# Reading an antibody interface on a KTSC domain, one change at a time

The target is a KTSC domain-containing protein, and the sequence here may be only one domain of it. The binder is an antibody Fv, a heavy and a light variable domain. Everything below about structure and binding is computed from modelled complexes of the two partners, and nothing has been measured.

Target sequence: MRRISVVSSNLASVGYESGSGTLEVQFHSGAIYQYTGVPESVYSGLMGAASKGGYLDAFVKKAGYPAVRVS

Starting binder, heavy and light chains: VH: QVQLQESGPGLVKPSETLSLTCAVSGYSISPGNLLGWIRQPPGKGLEWIGSIFYSGSTSYNPSLKSRVTISVDTSKNQFSLKLSSVTAADTAVYYCAGLDPTIAGFNNWGQGTLVTVSS VL: QSVLTQPPSVSAAPGQKVTISCSGSSSDLGVFGFSWYQQLPGTAPKLLIYDNSKRPSGIPDRFSGSKSGTSATLGITGLQTGDEADYYCGTIDSSASAVFGGGTKLEIK

This is the structural model for those sequences.
Amino acid sequence: MRRISVVSSNLASVGYESGSGTLEVQFHSGAIYQYTGVPESVYSGLMGAASKGGYLDAFVKKAGYPAVRVS
Amino acid sequence: QVQLQESGPGLVKPSETLSLTCAVSGYSISPGNLLGWIRQPPGKGLEWIGSIFYSGSTSYNPSLKSRVTISVDTSKNQFSLKLSSVTAADTAVYYCAGLDPTIAGFNNWGQGTLVTVSS
Amino acid sequence: QSVLTQPPSVSAAPGQKVTISCSGSSSDLGVFGFSWYQQLPGTAPKLLIYDNSKRPSGIPDRFSGSKSGTSATLGITGLQTGDEADYYCGTIDSSASAVFGGGTKLEIK
Repeated sequence: MRRISVVSSNLASVGYESGSGTLEVQFHSGAIYQYTGVPESVYSGLMGAASKGGYLDAFVKKAGYPAVRVS
Repeated sequence: QVQLQESGPGLVKPSETLSLTCAVSGYSISPGNLLGWIRQPPGKGLEWIGSIFYSGSTSYNPSLKSRVTISVDTSKNQFSLKLSSVTAADTAVYYCAGLDPTIAGFNNWGQGTLVTVSS
Repeated sequence: QSVLTQPPSVSAAPGQKVTISCSGSSSDLGVFGFSWYQQLPGTAPKLLIYDNSKRPSGIPDRFSGSKSGTSATLGITGLQTGDEADYYCGTIDSSASAVFGGGTKLEIK
């Protein structure tokens, strides 16, 4: 999936596919995770957040979207 | 357009369970939506009770957590609050409010419903 | 426990300017910015400011917000009698939990 580099202490890049609602996140550790069923509004919120790591925790991880490590 | 409406008994006896429903109209509840319950004792400030994602994942105010259950019924487009073992200190106006994840703020509020705890 | 502290009341004359402070008890408050809510007498709160300084559609620009460290400030210029209300600051943490300030009563004299 194509990802956009972001400024974050935890996240290196973020990608989103609207057809499947798949949010893909690359961490600075090198780990890559995919979250499925994520609404585009949540992706927009993540990309607009001052703390992207905090947003991911509060509105993606806490919300309980299915997650898979892909790398 | 999007409207929230609280409903439930206005009078609850001490030691019983306070039970409220928030009906959402104007669109179906979708993934990513978050609903909060907030209360306000007469003449006092706002107190967050807890919040629920459409998925059913919850967060609760630690001071109330042992007595609070929040749930969602997606088939009815409704959220509920149960607060057990109530006392007079639980007398308040109870609000449900929608939290927009793009702004991280409560941007839609119900009108509120007064619940009095009295014998 | 995380706390947002506001003065209990402020007052000013019509046409004047007022600021309302909101002080956070810890550095993890305001991670997603601070929000401000207006509560007119007998009504539900209404979102006035989000992300420290942004206004929802329909909120006039005489309402402003700012952040410094763990503190937030609401500014209101050109005060009108209809601005007499309670004002709450609030924030959301990384656990999707909310915190509200104690509220500030604005009196127009």

Binder residues carry H: or L: for their chain; residues without a prefix belong to the target. Antibody numbering here is simply sequential along each chain.

## The site and the starting contacts

The site is a mix of helix and loop. Its helical part includes S41, V42, G45, G54, Y55, A58 and F59. Beside it runs a loop segment, K62, A63, G64, Y65 and P66, with P39 and A49 in other loops. It offers aromatic rings, small residues and exposed backbone.

At the start, H:F53, H:L99, H:P101, H:A104 and L:F32 all touch F59. H:S55 and H:S57 use their side chains to hydrogen-bond the backbone of A63 and K62. Each step below tries one or two changes on the running best, and a change is carried forward only if predicted binding improves.

## Heavy chain: CDR-H2 and the tip of CDR-H3

Step 1 is H:F53A. H:F53 sits in CDR-H2 and lies against F59, K62 and A63. Alanine keeps the position nonpolar but removes the ring.

Model output for H:F53A: severely impaired binding to the target. The running best stays as it was. The variant's placement is too uncertain to read new contacts from. A likely reason is the lost aromatic bulk, since alanine is too small to cover the same surface.

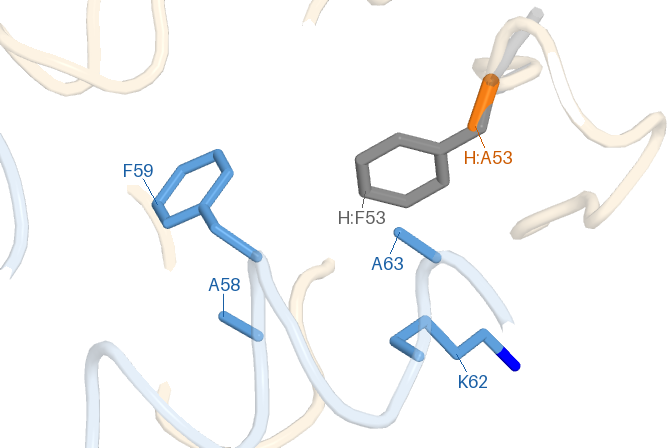
H:F53A in CDR-H2, with the old side chain gray, the new one orange and target residues A58, F59, K62 and A63 blue; the variant is laid onto the earlier design's pose. Here and below, any dashes link polar atoms that lie close in one sampled model; the text goes by what most predictions agree on, which may be fewer bonds.

Step 2 pairs H:S59T with H:A104L. H:S59, at the edge of CDR-H2, only grazes K62. H:A104, in CDR-H3, makes a small contact with F59.

Under H:S59T plus H:A104L, the affinity of this binder is predicted to move upward, and both changes are carried forward. H:T59 still just grazes K62, while H:L104 now reaches both Y55 and F59. Nearby, H:P101 gains S41 and L:I92 gains F59. The larger nonpolar side chain probably suits the two aromatic residues, though the pair was tested together and the credit can't be divided.

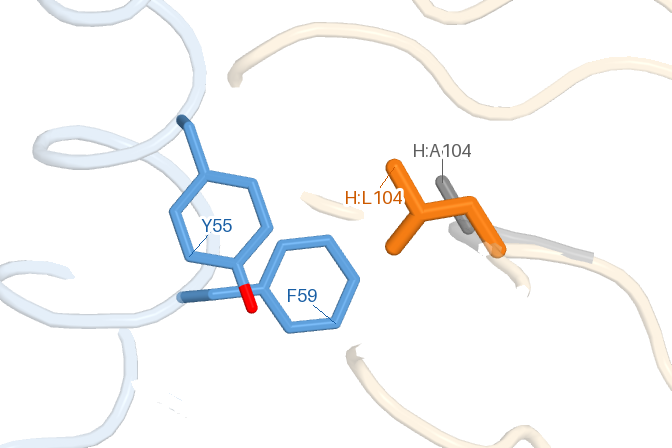
H:A104L in CDR-H3, shown with target residues Y55 and F59.

## CDR-H3 meets CDR-L1

Step 3 pairs H:P101L with L:F32N. In the running best, H:P101 touches S41 and V42, and its backbone hydrogen-bonds Y55. L:F32, in CDR-L1, rests on G54, Y55 and A58.

The binder with H:P101L and L:F32N should, by prediction, bind the target more avidly than the running best, so both stay. The pose shifts. H:L101 now contacts V42, F59 and Y65, and its backbone hydrogen-bonds S41. L:N32 gives up the broader contact but hydrogen-bonds Y55. Perhaps leucine suits the greasy surroundings and asparagine suits the polar hydroxyl of tyrosine; the test doesn't separate them.

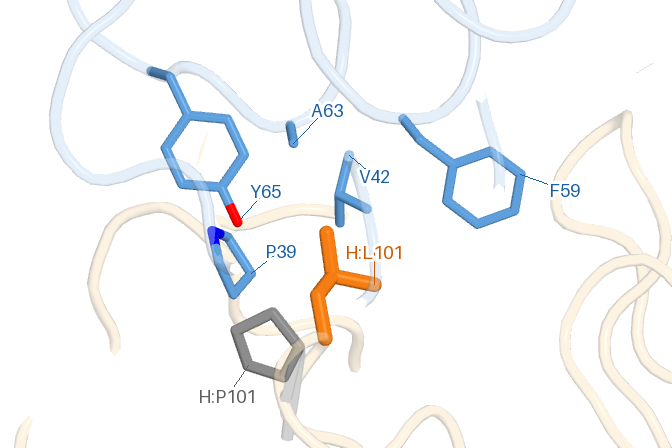
H:P101L in CDR-H3, with target residues P39, V42, F59, A63 and Y65; the old binder is laid onto the new pose.

Step 4 is L:V31H. L:V31 is L:N32's neighbour in CDR-L1 and touches G45 and A49. Histidine is larger and polar.

With L:V31H installed, the binder will, on the model's estimate, prove an equivalent binder, and the running best keeps valine. L:H31 hydrogen-bonds the backbone of G45 and adds contacts with G48 and Y55, while H:L104 loses S41. The gains and the loss may roughly cancel.

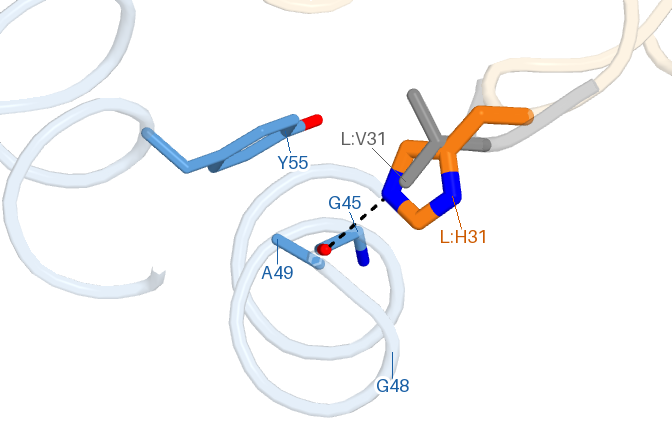
L:V31H in CDR-L1, with target residues G45, G48, A49 and Y55.

Step 5 is L:N32L, which revisits the asparagine from step 3. L:N32 both hydrogen-bonds Y55 and lies against it. Leucine is similar in size but nonpolar.

Binding after L:N32L is predicted to be much weaker, so asparagine remains. L:L32 still touches Y55 and adds G54, but the hydrogen bond is gone. The pose shifts too, and H:L101 trades its backbone hydrogen bond to S41 for one to Y55. The probable lesson is that nonpolar contact here doesn't replace a polar partner for Y55.

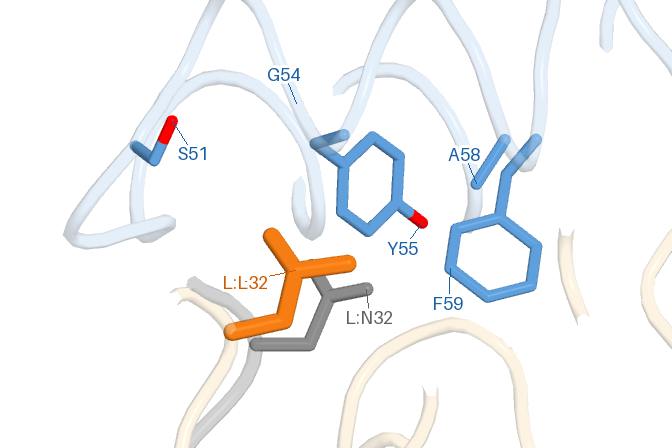
L:N32L in CDR-L1, with target residues S51, G54, Y55, A58 and F59; the old binder is laid onto the new pose.

## Around the heavy-chain loops

Step 6 pairs H:S57R with H:T102V. H:S57, in CDR-H2, contacts K62. H:T102, in CDR-H3, hydrogen-bonds S41 through its backbone.

For H:S57R with H:T102V, binding to the target is predicted to be far lower, and neither change is kept. The model doesn't settle on a reliable placement, so there are no new contacts to interpret. One possibility is that arginine is simply too large for a spot that serine fills, but the valine may share the blame.

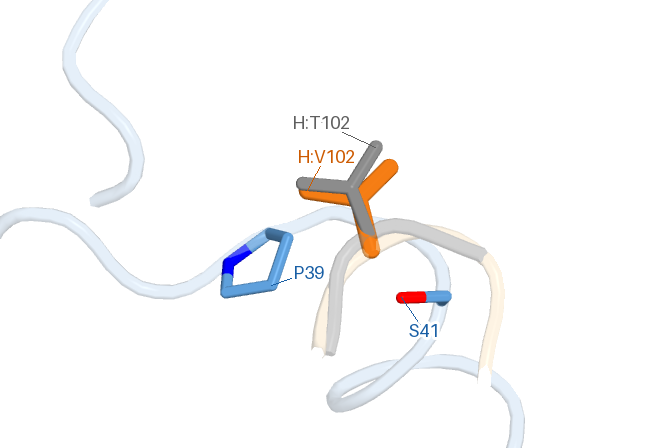
H:T102V in CDR-H3, with target residues P39 and S41; the variant is laid onto the earlier design's pose.

Step 7 is H:P31I. H:P31, in CDR-H1, touches G64 and Y65. Both proline and isoleucine are nonpolar, but isoleucine is bulkier and more flexible.

Model output for H:P31I: improved binding to the target, and isoleucine joins the running best. H:I31 keeps Y65 and lets go of G64. Elsewhere, H:S57 gains a side-chain hydrogen bond to the backbone of K62 and L:V31 reaches Y55, while H:G32 loses a backbone hydrogen bond to A63. A larger nonpolar side chain beside the aromatic Y65 is a plausible part of the benefit.

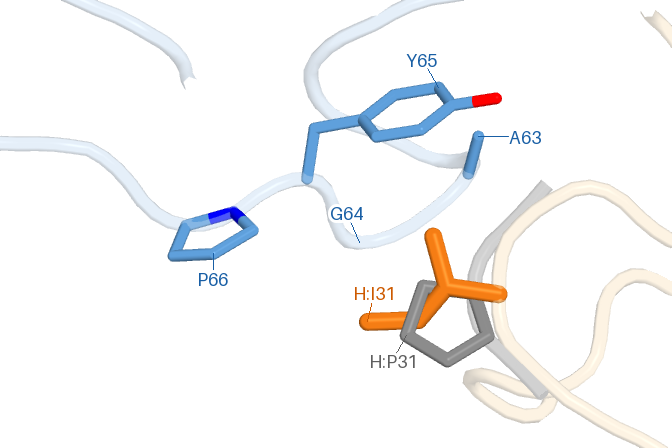
H:P31I in CDR-H1, with target residues A63, G64, Y65 and P66.

Step 8 is H:L104E. H:L104, carried since step 2, now lies against S41 and F59. Glutamate swaps a greasy side chain for a negatively charged one.

Under H:L104E, the affinity of this binder is predicted to move sharply downward, and leucine stays. H:E104 touches Y55 but no longer F59, and the pose shifts, costing H:S57 its packing on K62 and H:L101 its backbone hydrogen bond to S41. The likely reason is that a charge sits poorly where a nonpolar group had met F59.

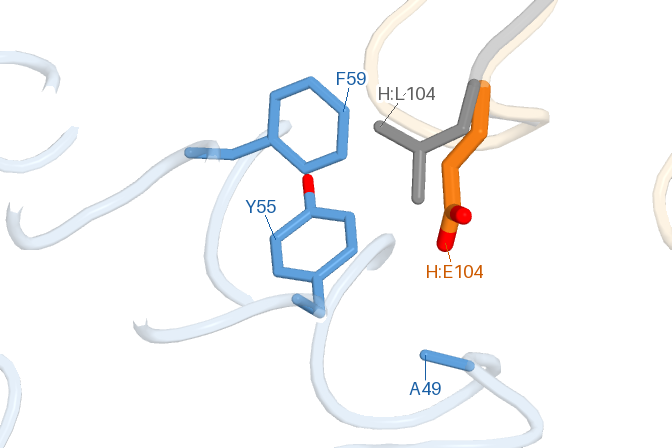
H:L104E in CDR-H3, with target residues A49, Y55 and F59; the old binder is laid onto the new pose.

Step 9 pairs H:I31S with H:L101E. H:I31 rests on Y65. H:L101 contacts F59 and Y65, and its backbone hydrogen-bonds S41.

The binder with H:I31S and H:L101E should, by prediction, bind the target far less avidly than the running best, which is left unchanged. H:S31 merely brushes P39. H:E101 actually makes plenty of contacts, with S41, V42, F59 and Y55, but loses Y65. Both changes replace nonpolar groups with polar ones, which may be the common problem; which matters more is unknown.

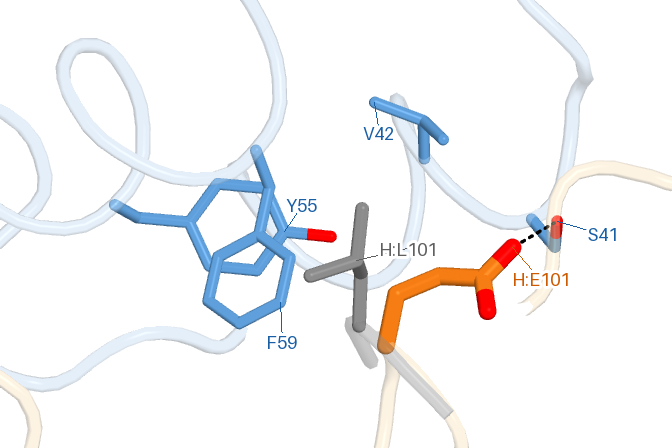
H:L101E in CDR-H3, with target residues S41, V42, Y55 and F59; the old binder is laid onto the new pose.

## Light chain: CDR-L3 and CDR-L1

Step 10 is L:D93E. L:D93, in CDR-L3, has only a marginal contact with F59. Glutamate keeps the negative charge on a longer side chain.

With L:D93E installed, the binder will, on the model's estimate, prove a much inferior binder, so aspartate stays. L:E93 grazes A58 instead. The pose shifts, and H:S55 moves its hydrogen bond from the backbone of K62 to that of A63. The direct contacts at this position are too slight to explain so large a loss.

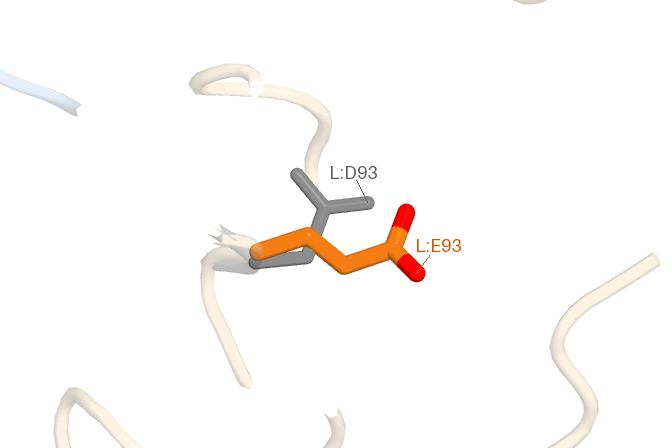
L:D93E in CDR-L3, where no target residue is close enough to be drawn; the old binder is laid onto the new pose.

Step 11 pairs H:I31S with L:N32F. H:I31 again starts on Y65, and L:N32 hydrogen-bonds and touches Y55. Phenylalanine is the residue L:32 had at the outset.

Binding after H:I31S and L:N32F is predicted to be much weaker, and neither is adopted. L:F32 covers G54, Y55, A58 and F59, more of the target than asparagine did, yet it lacks the hydrogen bond. H:S31 barely reaches P39. Losing the polar link to Y55 may matter, as in step 5, but the serine change clouds the reading.

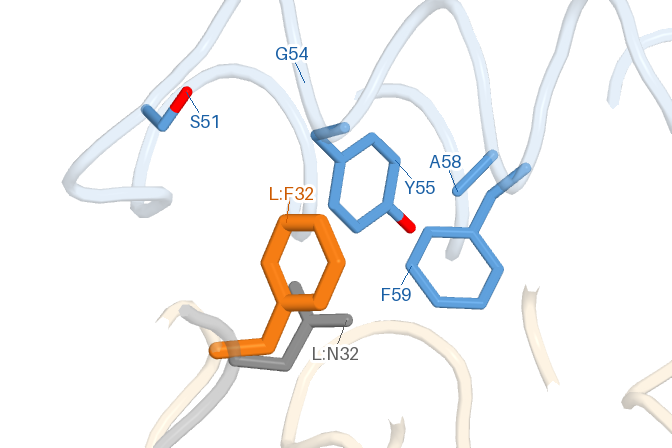
L:N32F in CDR-L1, with target residues S51, G54, Y55, A58 and F59; the old binder is laid onto the new pose.

Step 12 is L:I92P. L:I92, in CDR-L3, touches F59. Proline is also nonpolar, but its ring restricts the backbone.

For L:I92P, binding to the target is predicted to be far lower, and isoleucine stays. L:P92 still touches F59, so the direct contact isn't the explanation. The wider pose moves, with H:I31 losing Y65 and H:S57 losing its packing on K62. Proline's rigidity may disturb the loop.

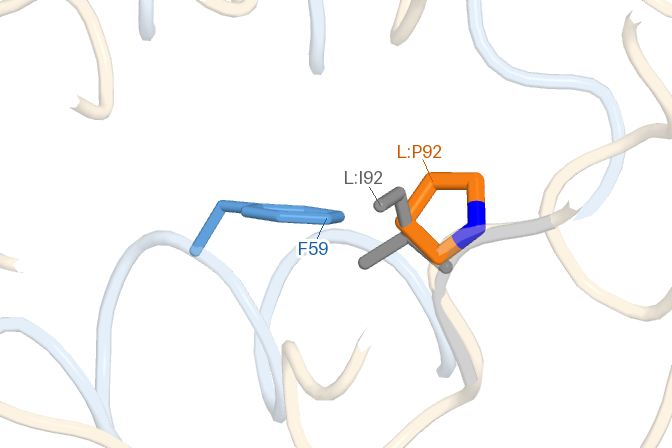
L:I92P in CDR-L3, with target residue F59; the old binder is laid onto the new pose.

## Back to CDR-H2, with CDR-L3

Step 13 pairs H:S55L with H:I103S. H:S55 hydrogen-bonds the backbone of K62 through its side chain. H:I103, in CDR-H3, only skims S41.

Model output for H:S55L with H:I103S: severely impaired binding to the target. The running best keeps both original residues. H:L55 leans on Y65, H:S103 has no lasting contact, and H:I31 loses Y65. Leucine can't replace serine's side-chain hydrogen bond, a probable cost, though H:I103S was never tested alone.

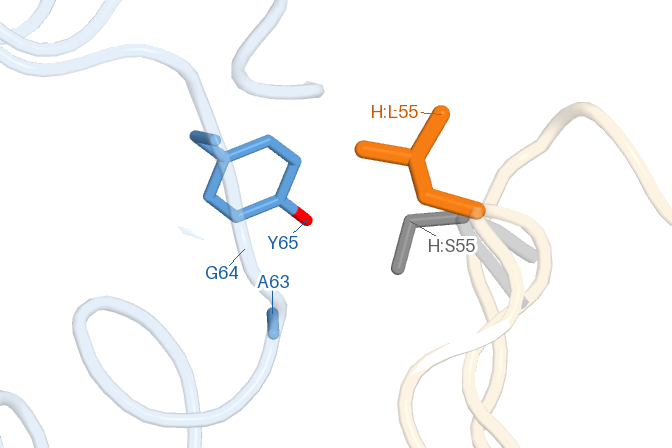
H:S55L in CDR-H2, with target residues A63, G64 and Y65; the old binder is laid onto the new pose.

Step 14 pairs H:F53L with H:S57D. H:F53 covers K62 and A63. H:S57 touches K62 and hydrogen-bonds its backbone.

Under H:F53L plus H:S57D, the affinity of this binder is predicted to move sharply downward, so both are dropped. No dependable pose emerges. A negative charge near a lysine might sound helpful, but the prediction offers no support for it here. Loss of the aromatic ring could contribute.

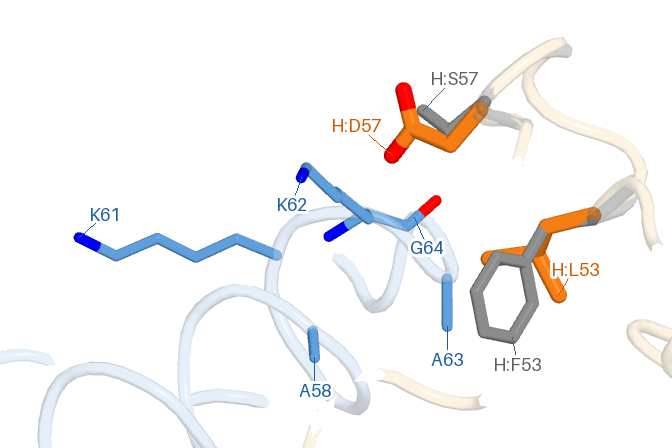
H:F53L and H:S57D in CDR-H2, with target residues A58, K61, K62, A63 and G64; the variant is laid onto the earlier design's pose.

Step 15 is L:D93L. L:D93 still makes only its marginal contact with F59. Leucine removes the charge that glutamate had kept.

The binder with L:D93L should, by prediction, bind the target far less avidly than the running best, and aspartate stays again. L:L93 skims A58, and H:I31 loses Y65 as the pose shifts. Since the charged glutamate also fails in the model, charge alone doesn't account for this position, and the contacts don't reveal what does.

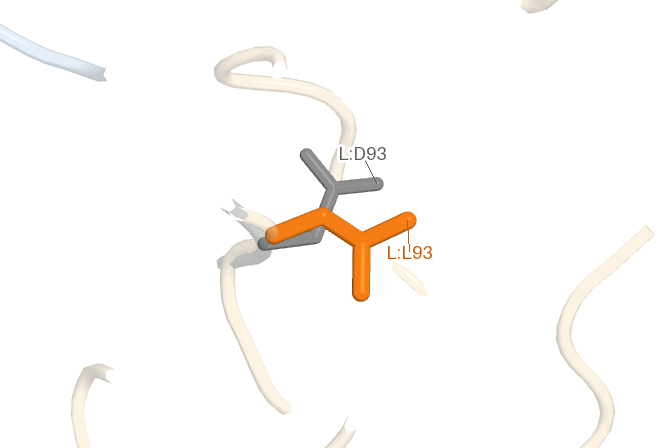
L:D93L in CDR-L3, where no target residue is close enough to be drawn; the old binder is laid onto the new pose.

Step 16 pairs H:F53L with L:S95W. H:F53 covers K62 and A63, while L:S95, in CDR-L3, lightly brushes A58 and F59.

With H:F53L and L:S95W installed, the binder will, on the model's estimate, prove a much inferior binder, and neither is kept. H:L53 retains K62 and A63, and L:W95 finds S51 and G54. H:S57 loses its hydrogen bond to the backbone of K62, and L:V31 loses Y55. The missing aromatic ring or the bulky tryptophan could be responsible; the pair can't say which.

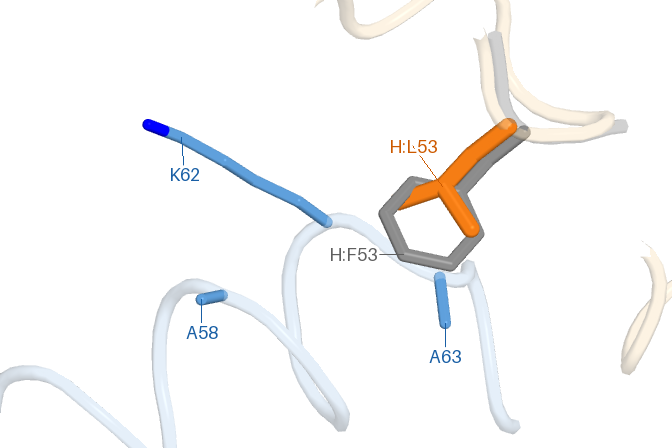
H:F53L in CDR-H2, with target residues A58, K62 and A63.

## The final design

The overall best is the design reached at step 7, carrying H:P31I, H:S59T, H:P101L, H:A104L and L:F32N. It is predicted to bind far better than the start, and its modelled interface is confidently placed.

Final binder, heavy and light chains: VH: QVQLQESGPGLVKPSETLSLTCAVSGYSISIGNLLGWIRQPPGKGLEWIGSIFYSGSTTYNPSLKSRVTISVDTSKNQFSLKLSSVTAADTAVYYCAGLDLTILGFNNWGQGTLVTVSS VL: QSVLTQPPSVSAAPGQKVTISCSGSSSDLGVNGFSWYQQLPGTAPKLLIYDNSKRPSGIPDRFSGSKSGTSATLGITGLQTGDEADYYCGTIDSSASAVFGGGTKLEIK

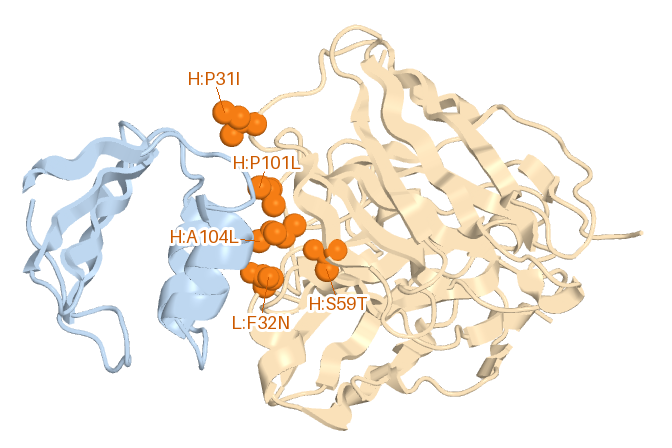
The whole final complex, with the target pale blue, the binder pale orange and the side chains that differ from the start as orange spheres.

## What this target wants from a binder

The predictions favor nonpolar side chains against the F59 and Y65 surface. At H:104, leucine is preferred and glutamate costs a lot by itself. Leucine at H:101 and isoleucine at H:31 fit the same pattern, although their polar replacements were tested only in combinations.

Against K62 and A63, keep the aromatic ring of H:F53: alanine fails alone, and leucine fails in both pairs that include it. Keep small, hydrogen-bonding serines at H:55 and H:57 as well, with less certainty, because every replacement there came with a second change.

For Y55, L:32 favors asparagine, which can both touch and hydrogen-bond it. Leucine loses heavily alone, so more nonpolar contact isn't automatically better.

In CDR-L3, avoid proline at L:92 and leave L:D93 alone, even though its contacts don't explain its importance. L:31 is more forgiving, with valine and histidine predicted to be about equal.